# Minibinder design against a Deinococcus STAS-like domain-containing protein

Target, a STAS-like domain-containing protein from Deinococcus (possibly a single domain of it): MMMSKVYSKMDFFTLKIAEFLGTEICISQSDGEKVFKEIYSRFQRNERVNLSFANVKFLISAFLNPSLGMLYKYYTPEYLNENLKLSEIAPSQMAMVKEVLRNAKEYYNDQQKAMRDLEDAEESI

Starting binder: DDEAIKAMMRRAIRILEAQLKDNKQRLADAINALEGDDRPLKREISQLRYFIPESEELIKALKAAL

Here is the predicted structure of the unmutated complex.
């Protein structure tokens, strides 16, 4: 009877950005923060998220950085690859999304590497 | 509906203009506060230098389409 509970943990909850925000205009930094908080909350409950860009008409980096870029501050790329799916991104929006995520991933990975290098140097003294 | 699309575009312009004003102030403040190699502040400056022209170009495009 309850195979579904095991399989539902492997399923992704679909969060439709435009429906969640009540707007197809994804340009504001504060709306980006709302999306981040919803994804973060679901990850803290051990849920996987499929973030859907369906019906998003306007999309800029000022929205994407506080919504998705910020996830790399709290989660490894490995965790995000396994627990975050992005879907229904329009072809015209794909390059911007990829660039924002690549830049955030590199920044926070470099920050983590710098902290490990500092800790290693302190131990050697 | 053509009028609904234009209303959406005008709302987007208002949001972008308010955010642009704030981001310009944030950039000026961040530049004035920068001393040495402050990685988080340098990243904020870099992001704002991207966001500002991005917003300006979108405002221009939306106004032209009205």
């Amino acid at each position: 009877m309850m195979m579904s509970k095991v399989y539902s943990k492997m399923d992704f909850f679909t969060l439709k950005i435009a429906e969640f925000l009540g707007t197809e205009i994804c340009i504001s930094q504060s709306d980006g923060e709302k999306v981040f908080k919803e994804i973060y909350s679901r990850f803290q409950r051990n849920e996987r998220v499929n973030l859907s860009f369906a019906n998003v008409k306007f999309l800029i980096s000022a929205f994407l950085n506080p919504s998705l870029g910020m996830l790399y501050k709290y989660y490894t790329p490995e965790y995000l690859n396994e627990n975050l799916k992005l879907s229904e991104i329009a072809p015209s929006q794909m390059a911007m999304v990829k660039e924002v995520l690549r830049n955030a991933k590199e920044y926070y990975n470099d920050q983590q590497k710098a902290m490990r290098d500092l800790e290693d140097a302190e131990e050697s003294i | 509906d053509d009028e609904a699309i234009k209303a959406m575009m005008r709302r987007a312009i208002r949001i972008l203009e308010a955010q642009l004003k704030d981001n310009k102030q944030r950039l000026a403040d961040a530049i004035n506060a920068l001393e040495g190699d402050d990685r988080p502040l340098k990243r904020e400056i870099s992001q704002l230098r991207y966001f500002i022209p991005e917003s300006e170009e979108l405002i221009k495009a939306l106004k032209a389409a009205l």

All structures and effects described here are computed predictions, not experimental measurements.

## 1. Q19Y

Q19Y is predicted to destabilize the complex severely relative to the starting binder, which remains the template, the best design so far. In the binder's first helix, Q19 hydrogen-bonds to the backbone of target I27 and Q29 and rests against S28 and Q29. With tyrosine, the binder cannot be placed reliably. A bulky ring probably cannot reproduce the amide's close fit to this backbone.

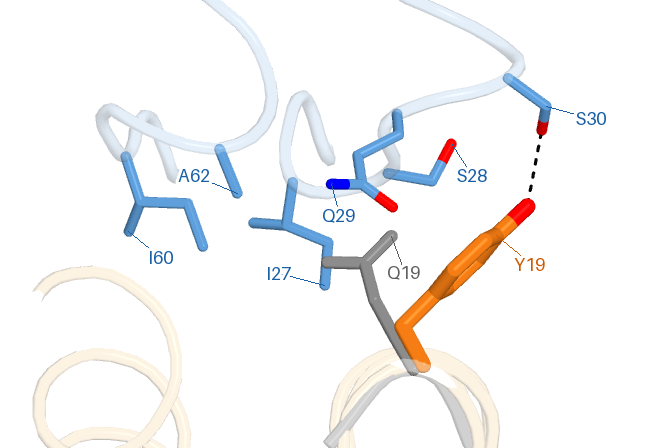
Q19Y near target I27, S28 and Q29, with the old side chain in gray, the new one in orange and target residues in blue. Each close-up shows one of several predicted models, with close polar atoms joined by dashes; some don't hold up in repeat predictions, and the text doesn't count them.

## 2. F51Y

The F51Y variant is expected to be a stronger binder and becomes the template. In the binder's second helix, F51 lies against target S61, A62 and N65. Tyrosine keeps the S61 and A62 contacts, reaches Q29 and hydrogen-bonds to N65. The added hydroxyl seems to suit a site that offers polar partners around the ring.

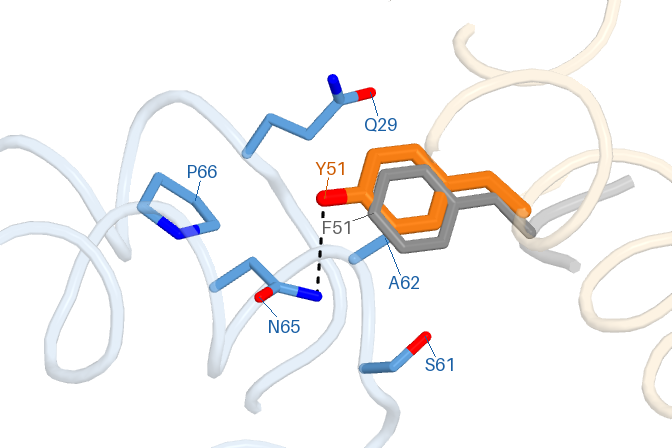
F51Y with target Q29, S61, A62 and N65.

## 3. A12L+R43Q

Together, A12L+R43Q are predicted to destabilize the complex greatly, so neither is kept. In the template, binder A12 sits against target I25 and binder R43 against target Y107; the variant has no dependable binding arrangement. Leucine could crowd a space suited to alanine, or glutamine could cover the Y107 ring poorly, but the two effects cannot be separated.

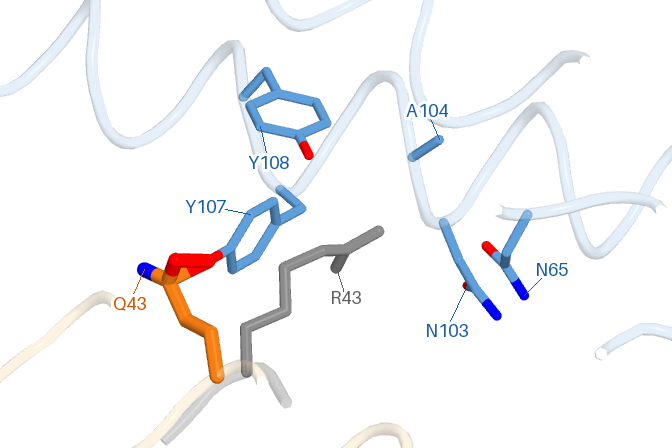
R43Q near target N103, Y107 and Y108.

## 4. L58F

L58F leaves predicted stability essentially unchanged, and the template keeps leucine. Binder L58, in the second helix, only grazes target I60, whereas phenylalanine meets both I60 and the target's own F58. This hydrophobic loop accommodates the larger side chain, though the extra contact brings no evident benefit.

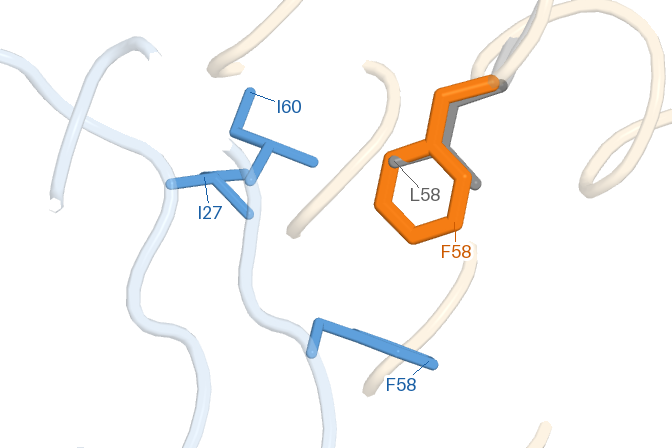
Binder change L58F beside target I27, F58 and I60.

## 5. Y50F

With Y50F, the variant is expected to bind about as well as the template and is not adopted. Either ring at this second-helix position rests against target S61, which suggests that the hydroxyl contributes little here.

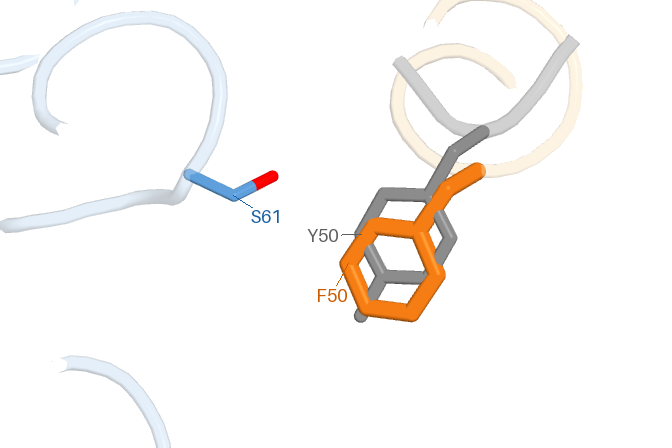
Y50F beside target S61.

## 6. Y51Q

Y51Q is expected to make a much weaker binder, and tyrosine stays. Binder Y51 touches target Q29, S61 and A62 and hydrogen-bonds to N65; glutamine retains only the A62 contact. Binder E54 also loses its hydrogen bond to the A62 backbone. Polarity alone appears insufficient, and the ring may help seat the neighboring part of the helix.

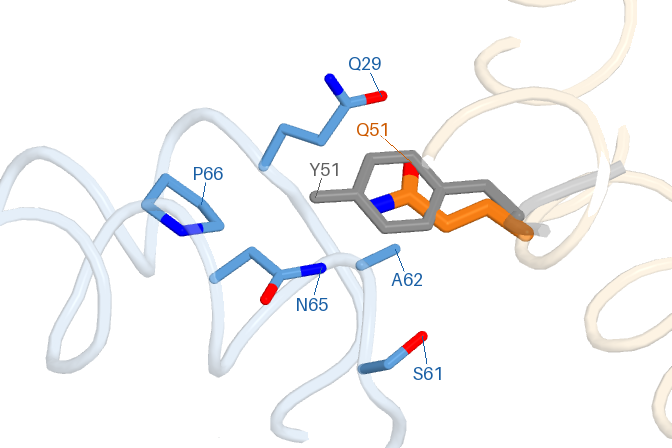
Y51Q with target Q29, S61, A62 and N65.

## 7. R11E+R43Y

The predicted effect of R11E+R43Y on stability is neutral, so the template stands. Binder residue 11 touches target I25 as either arginine or glutamate, and tyrosine at binder position 43 takes over arginine's contact with target Y107. Binder A12 loses contact with I25. Both changes look tolerable, although one could be offsetting the other.

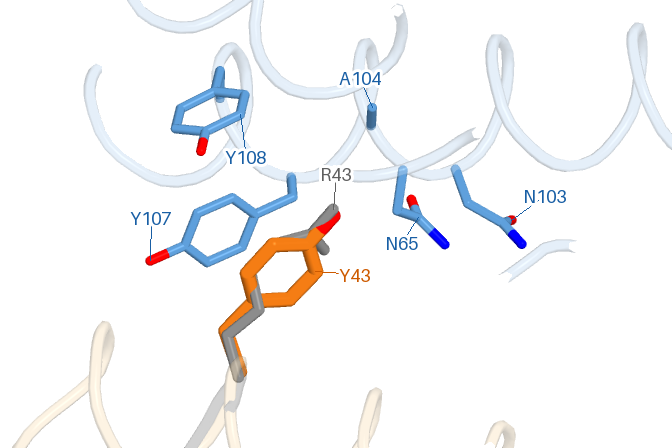
R43Y near target N103, Y107 and Y108.

## 8. L16A+L58E

L16A+L58E is predicted to destabilize the complex and is set aside. Binder L16 lies against target I27, but alanine only brushes I60. Glutamate at binder position 58 turns a marginal I60 contact into contact with I60 and S61, hydrogen-bonding to the serine and its backbone.

The binder also shifts. Its M9 and A12 reach target F58 and I27, respectively, and its R39 forms a salt bridge with target E122. Lost are the contacts of binder A12 with target I25 and binder R43 with target Y107, along with the hydrogen bond from binder Q19 to the I27 backbone. The new polar bonds apparently do not repay the disruption of the original fit.

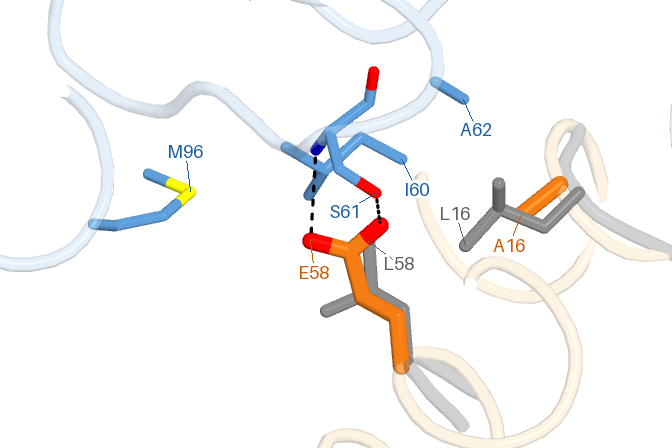
L58E and L16A near target I60, S61 and A62, with the old binder overlaid on the new pose.

## 9. R11A+R39Y

A weaker binder is expected from R11A+R39Y, and both arginines stay. Alanine at binder position 11 retains little of arginine's contact with target I25. In the second helix, binder R39 lies along target Y107 and Q111, while its replacement makes only a hydrogen bond to Y107 through the binder backbone. Reduced side-chain contact at either site could account for the decline.

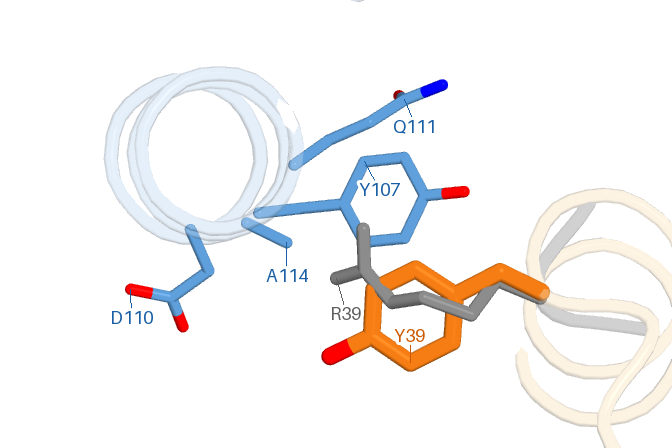
R39Y near target Y107, D110 and Q111.

## 10. Q19A+Y51V

Q19A+Y51V is predicted to destabilize the complex sharply and is dropped. Alanine loses binder Q19's hydrogen bonds to the target I27 and Q29 backbone and has no consistent contact. Valine keeps only target A62 from binder Y51's partners. Binder R26 replaces N23 in bonding to target Q29, and binder E54 loses its bond to the A62 backbone. Both side chains are probably too short, though their individual costs are unknown.

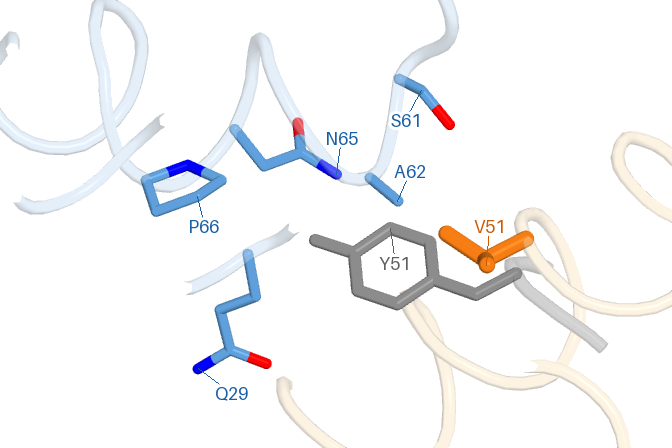
Y51V with target Q29, S61, A62 and N65.

## 11. R39E+E54D

The R39E+E54D variant is expected to be a far weaker binder, so the template is retained. Glutamate at binder position 39 hardly reaches target Y107 and loses Q111. Binder E54 contacts target I60 and S61 and hydrogen-bonds to S61 and the backbone of S61 and A62. Aspartate keeps the I60 contact and the S61 bonds but loses the A62 bond, plausibly because it is shorter.

Small rearrangements follow: binder Y50 gains target E99, binder L58 gains target F58, binder Y51 trades contact with target Q29 for closer contact with N65, and binder Q19 leaves target S28. This pair alone cannot show which change costs more.

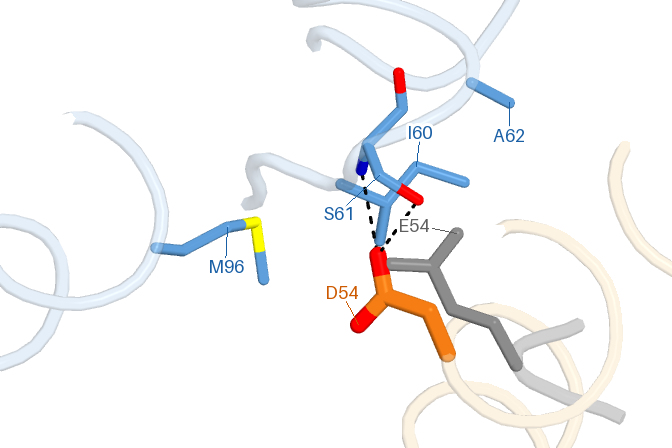
E54D with target I60, S61 and A62.

## 12. M9Y+Y50G

M9Y+Y50G is predicted to stabilize the complex, and this variant becomes the template. In the first helix, binder M9 scarcely reaches target F58, whereas tyrosine settles against it. Glycine gives up binder Y50's contact with target S61. Meanwhile, binder Q47 gains a hydrogen bond to target N65, binder Y51 moves from target Q29 toward N65, and binder L58 meets target F58.

Better coverage of the target's aromatic ring could explain the gain, as could room freed at position 50. Neither change is tried alone.

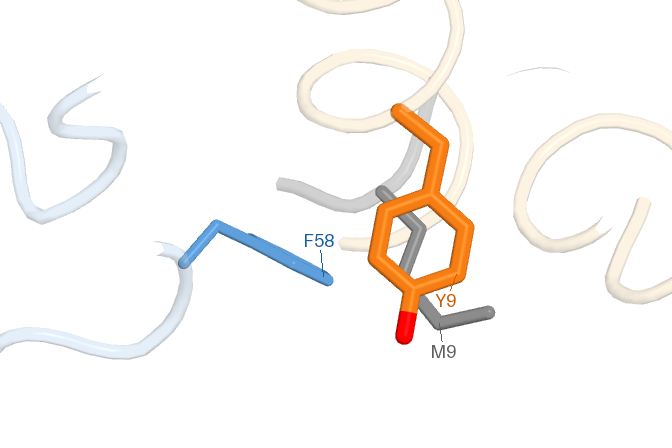
M9Y beside target F58.

## 13. M8F

M8F is expected to give a weaker binder and is not kept. Both methionine and phenylalanine at this first-helix position contact target I25, so the contacts do not explain the loss. Methionine's flexibility may suit the loop better than a rigid ring does.

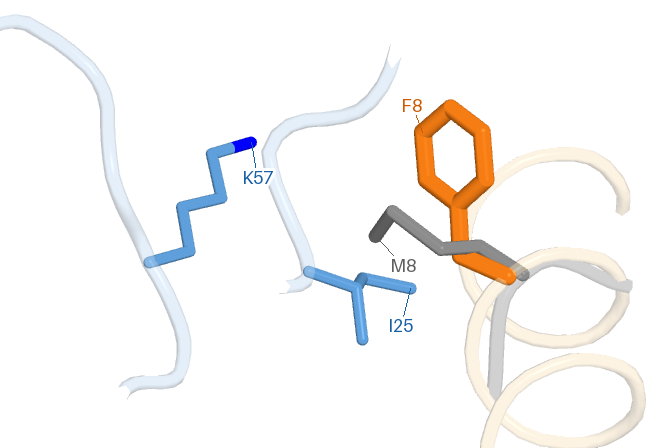
M8F near target I25 and K57.

## 14. S55L

For S55L, the prediction is a greatly destabilized complex, and serine stays. Either side chain at this second-helix position makes only marginal contact with target I60. Target I27, however, loses binder I15 and gains binder L58. Leucine may disturb how the two helices meet the loop, but these modest differences do not explain so large an effect.

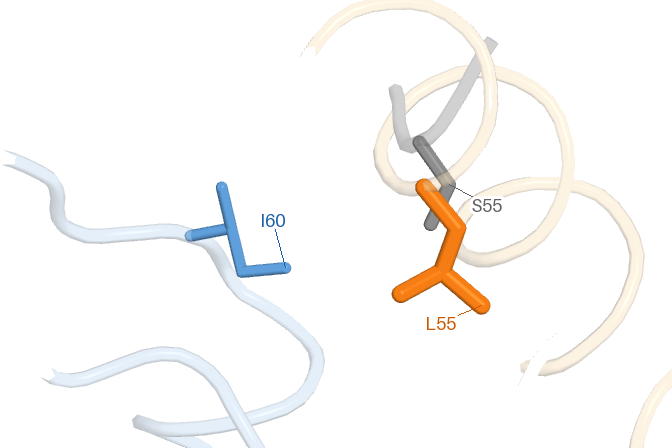
S55L beside target I60.

## 15. Y51R

Y51R is predicted to destabilize the complex heavily, leaving the template unchanged. Of binder Y51's contacts with target S61, A62 and N65, arginine keeps only A62, and the N65 hydrogen bond disappears. Binder Q19 also loses its bond to the target Q29 backbone. As with glutamine and valine, a non-aromatic side chain seems unable to span this site.

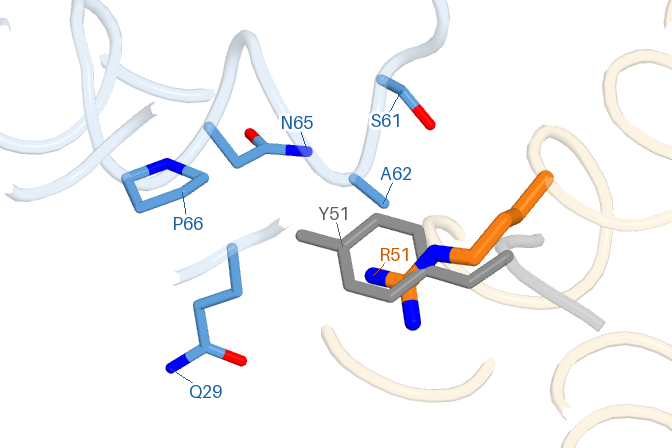
Y51R with target Q29, S61, A62 and N65.

## 16. R43Y+Q47L

R43Y+Q47L yields what is expected to be a stronger binder, which becomes the template. Tyrosine at binder position 43 preserves the contact with target Y107. One helical turn away, leucine replaces binder Q47's hydrogen bond to target N65 with nonpolar contact, while binder Y51 still bonds to N65.

An exposed hydrogen bond competes with water and may be worth less than the surface leucine covers. The neutral result with R43Y in variant 7 hints at a role for Q47L, but the different partner change and template prevent firm attribution.

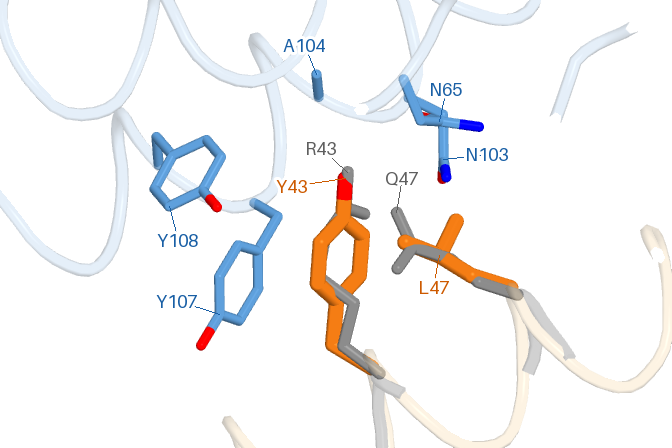
R43Y and Q47L near target N65, N103 and Y107.

## 17. A18P+P53A

A18P+P53A makes no appreciable difference to predicted stability and is not carried forward. Neither binder position contacts the target consistently, before or after. In the first helix, M8 gains target K57 and F58, R11 replaces A12 against target I25, and Q19 leaves target S28; binder L58 also leaves target F58. Proline usually strains a helix, so a neutral interface result says little about how well this variant folds.

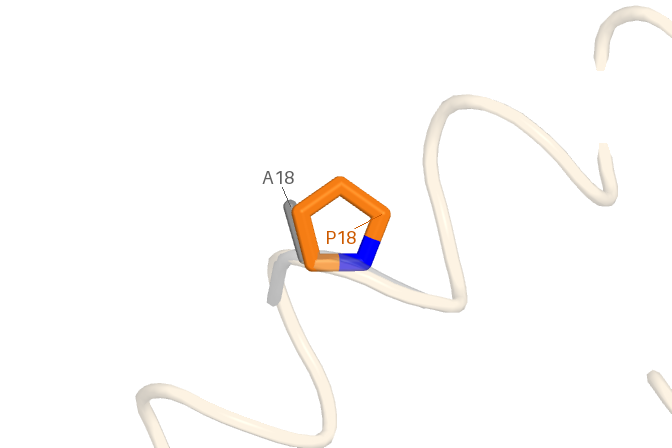
A18P, with no target residue close enough to be drawn.

## 18. R39E+S55F

The R39E+S55F variant is expected to bind much like the template, which is retained. Binder R39 rests against target Y107, hydrogen-bonds to its backbone and forms a salt bridge with D110; glutamate only skims Y107 and Q111. Phenylalanine at binder position 55 contacts target I60 and A62, where serine hardly reaches I60.

A gain at one site may cancel a loss at the other, or both may matter little. The result raises suspicion of E54D in variant 11 and shows that bulk alone cannot explain the S55L outcome.

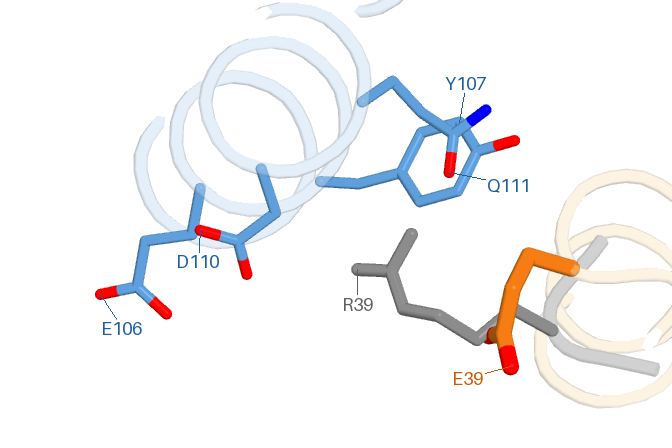
R39E near target Y107, D110 and Q111.

## The best design and what the target favors

The best design comes from variant 16 and carries M9Y+R43Y+Q47L+Y50G+F51Y. It is expected to be a much stronger binder than the starting design, and its interface is modelled with confidence.

Final binder: DDEAIKAMYRRAIRILEAQLKDNKQRLADAINALEGDDRPLKYEISLLRGYIPESEELIKALKAAL

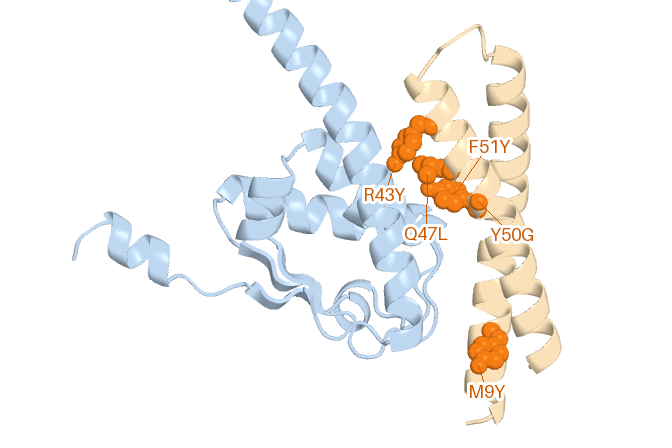
The final complex, with the target in pale blue, the binder in pale orange and side chains that differ from the start as orange spheres.

The predictions favor a polar core of binder Q19, Y51 and E54. Position 19 suits an amide that bonds to the target I27 and Q29 backbone. Position 51 suits an aromatic ring across target S61 and A62, preferably tyrosine for its bond to N65. Position 54 is safest as glutamate, which reaches the backbone of both S61 and A62, although its shortening is tried only in a pair.

Around this core, the favored design covers the target's loops with largely nonpolar side chains: binder M8 and A12 on target I25, binder I15 and L16 on target I27, and binder Y9, L58 and L62 on target F58. Binder L47 against target N65 and Y43 against target Y107 are favored together. Binder R39 adds a salt bridge to target D110 but appears replaceable in some settings, and position 50 needs no ring when Y9 is present.

The predictions argue against tyrosine at binder position 19, non-aromatic residues at 51, phenylalanine at 8 and leucine at 55. Enlarging A12, trimming R11 or L16 and charging position 58 also merit caution, on paired evidence only. Added contacts are not consistently rewarded, and the favored designs preserve the core hydrogen bonds while refining the surface around them.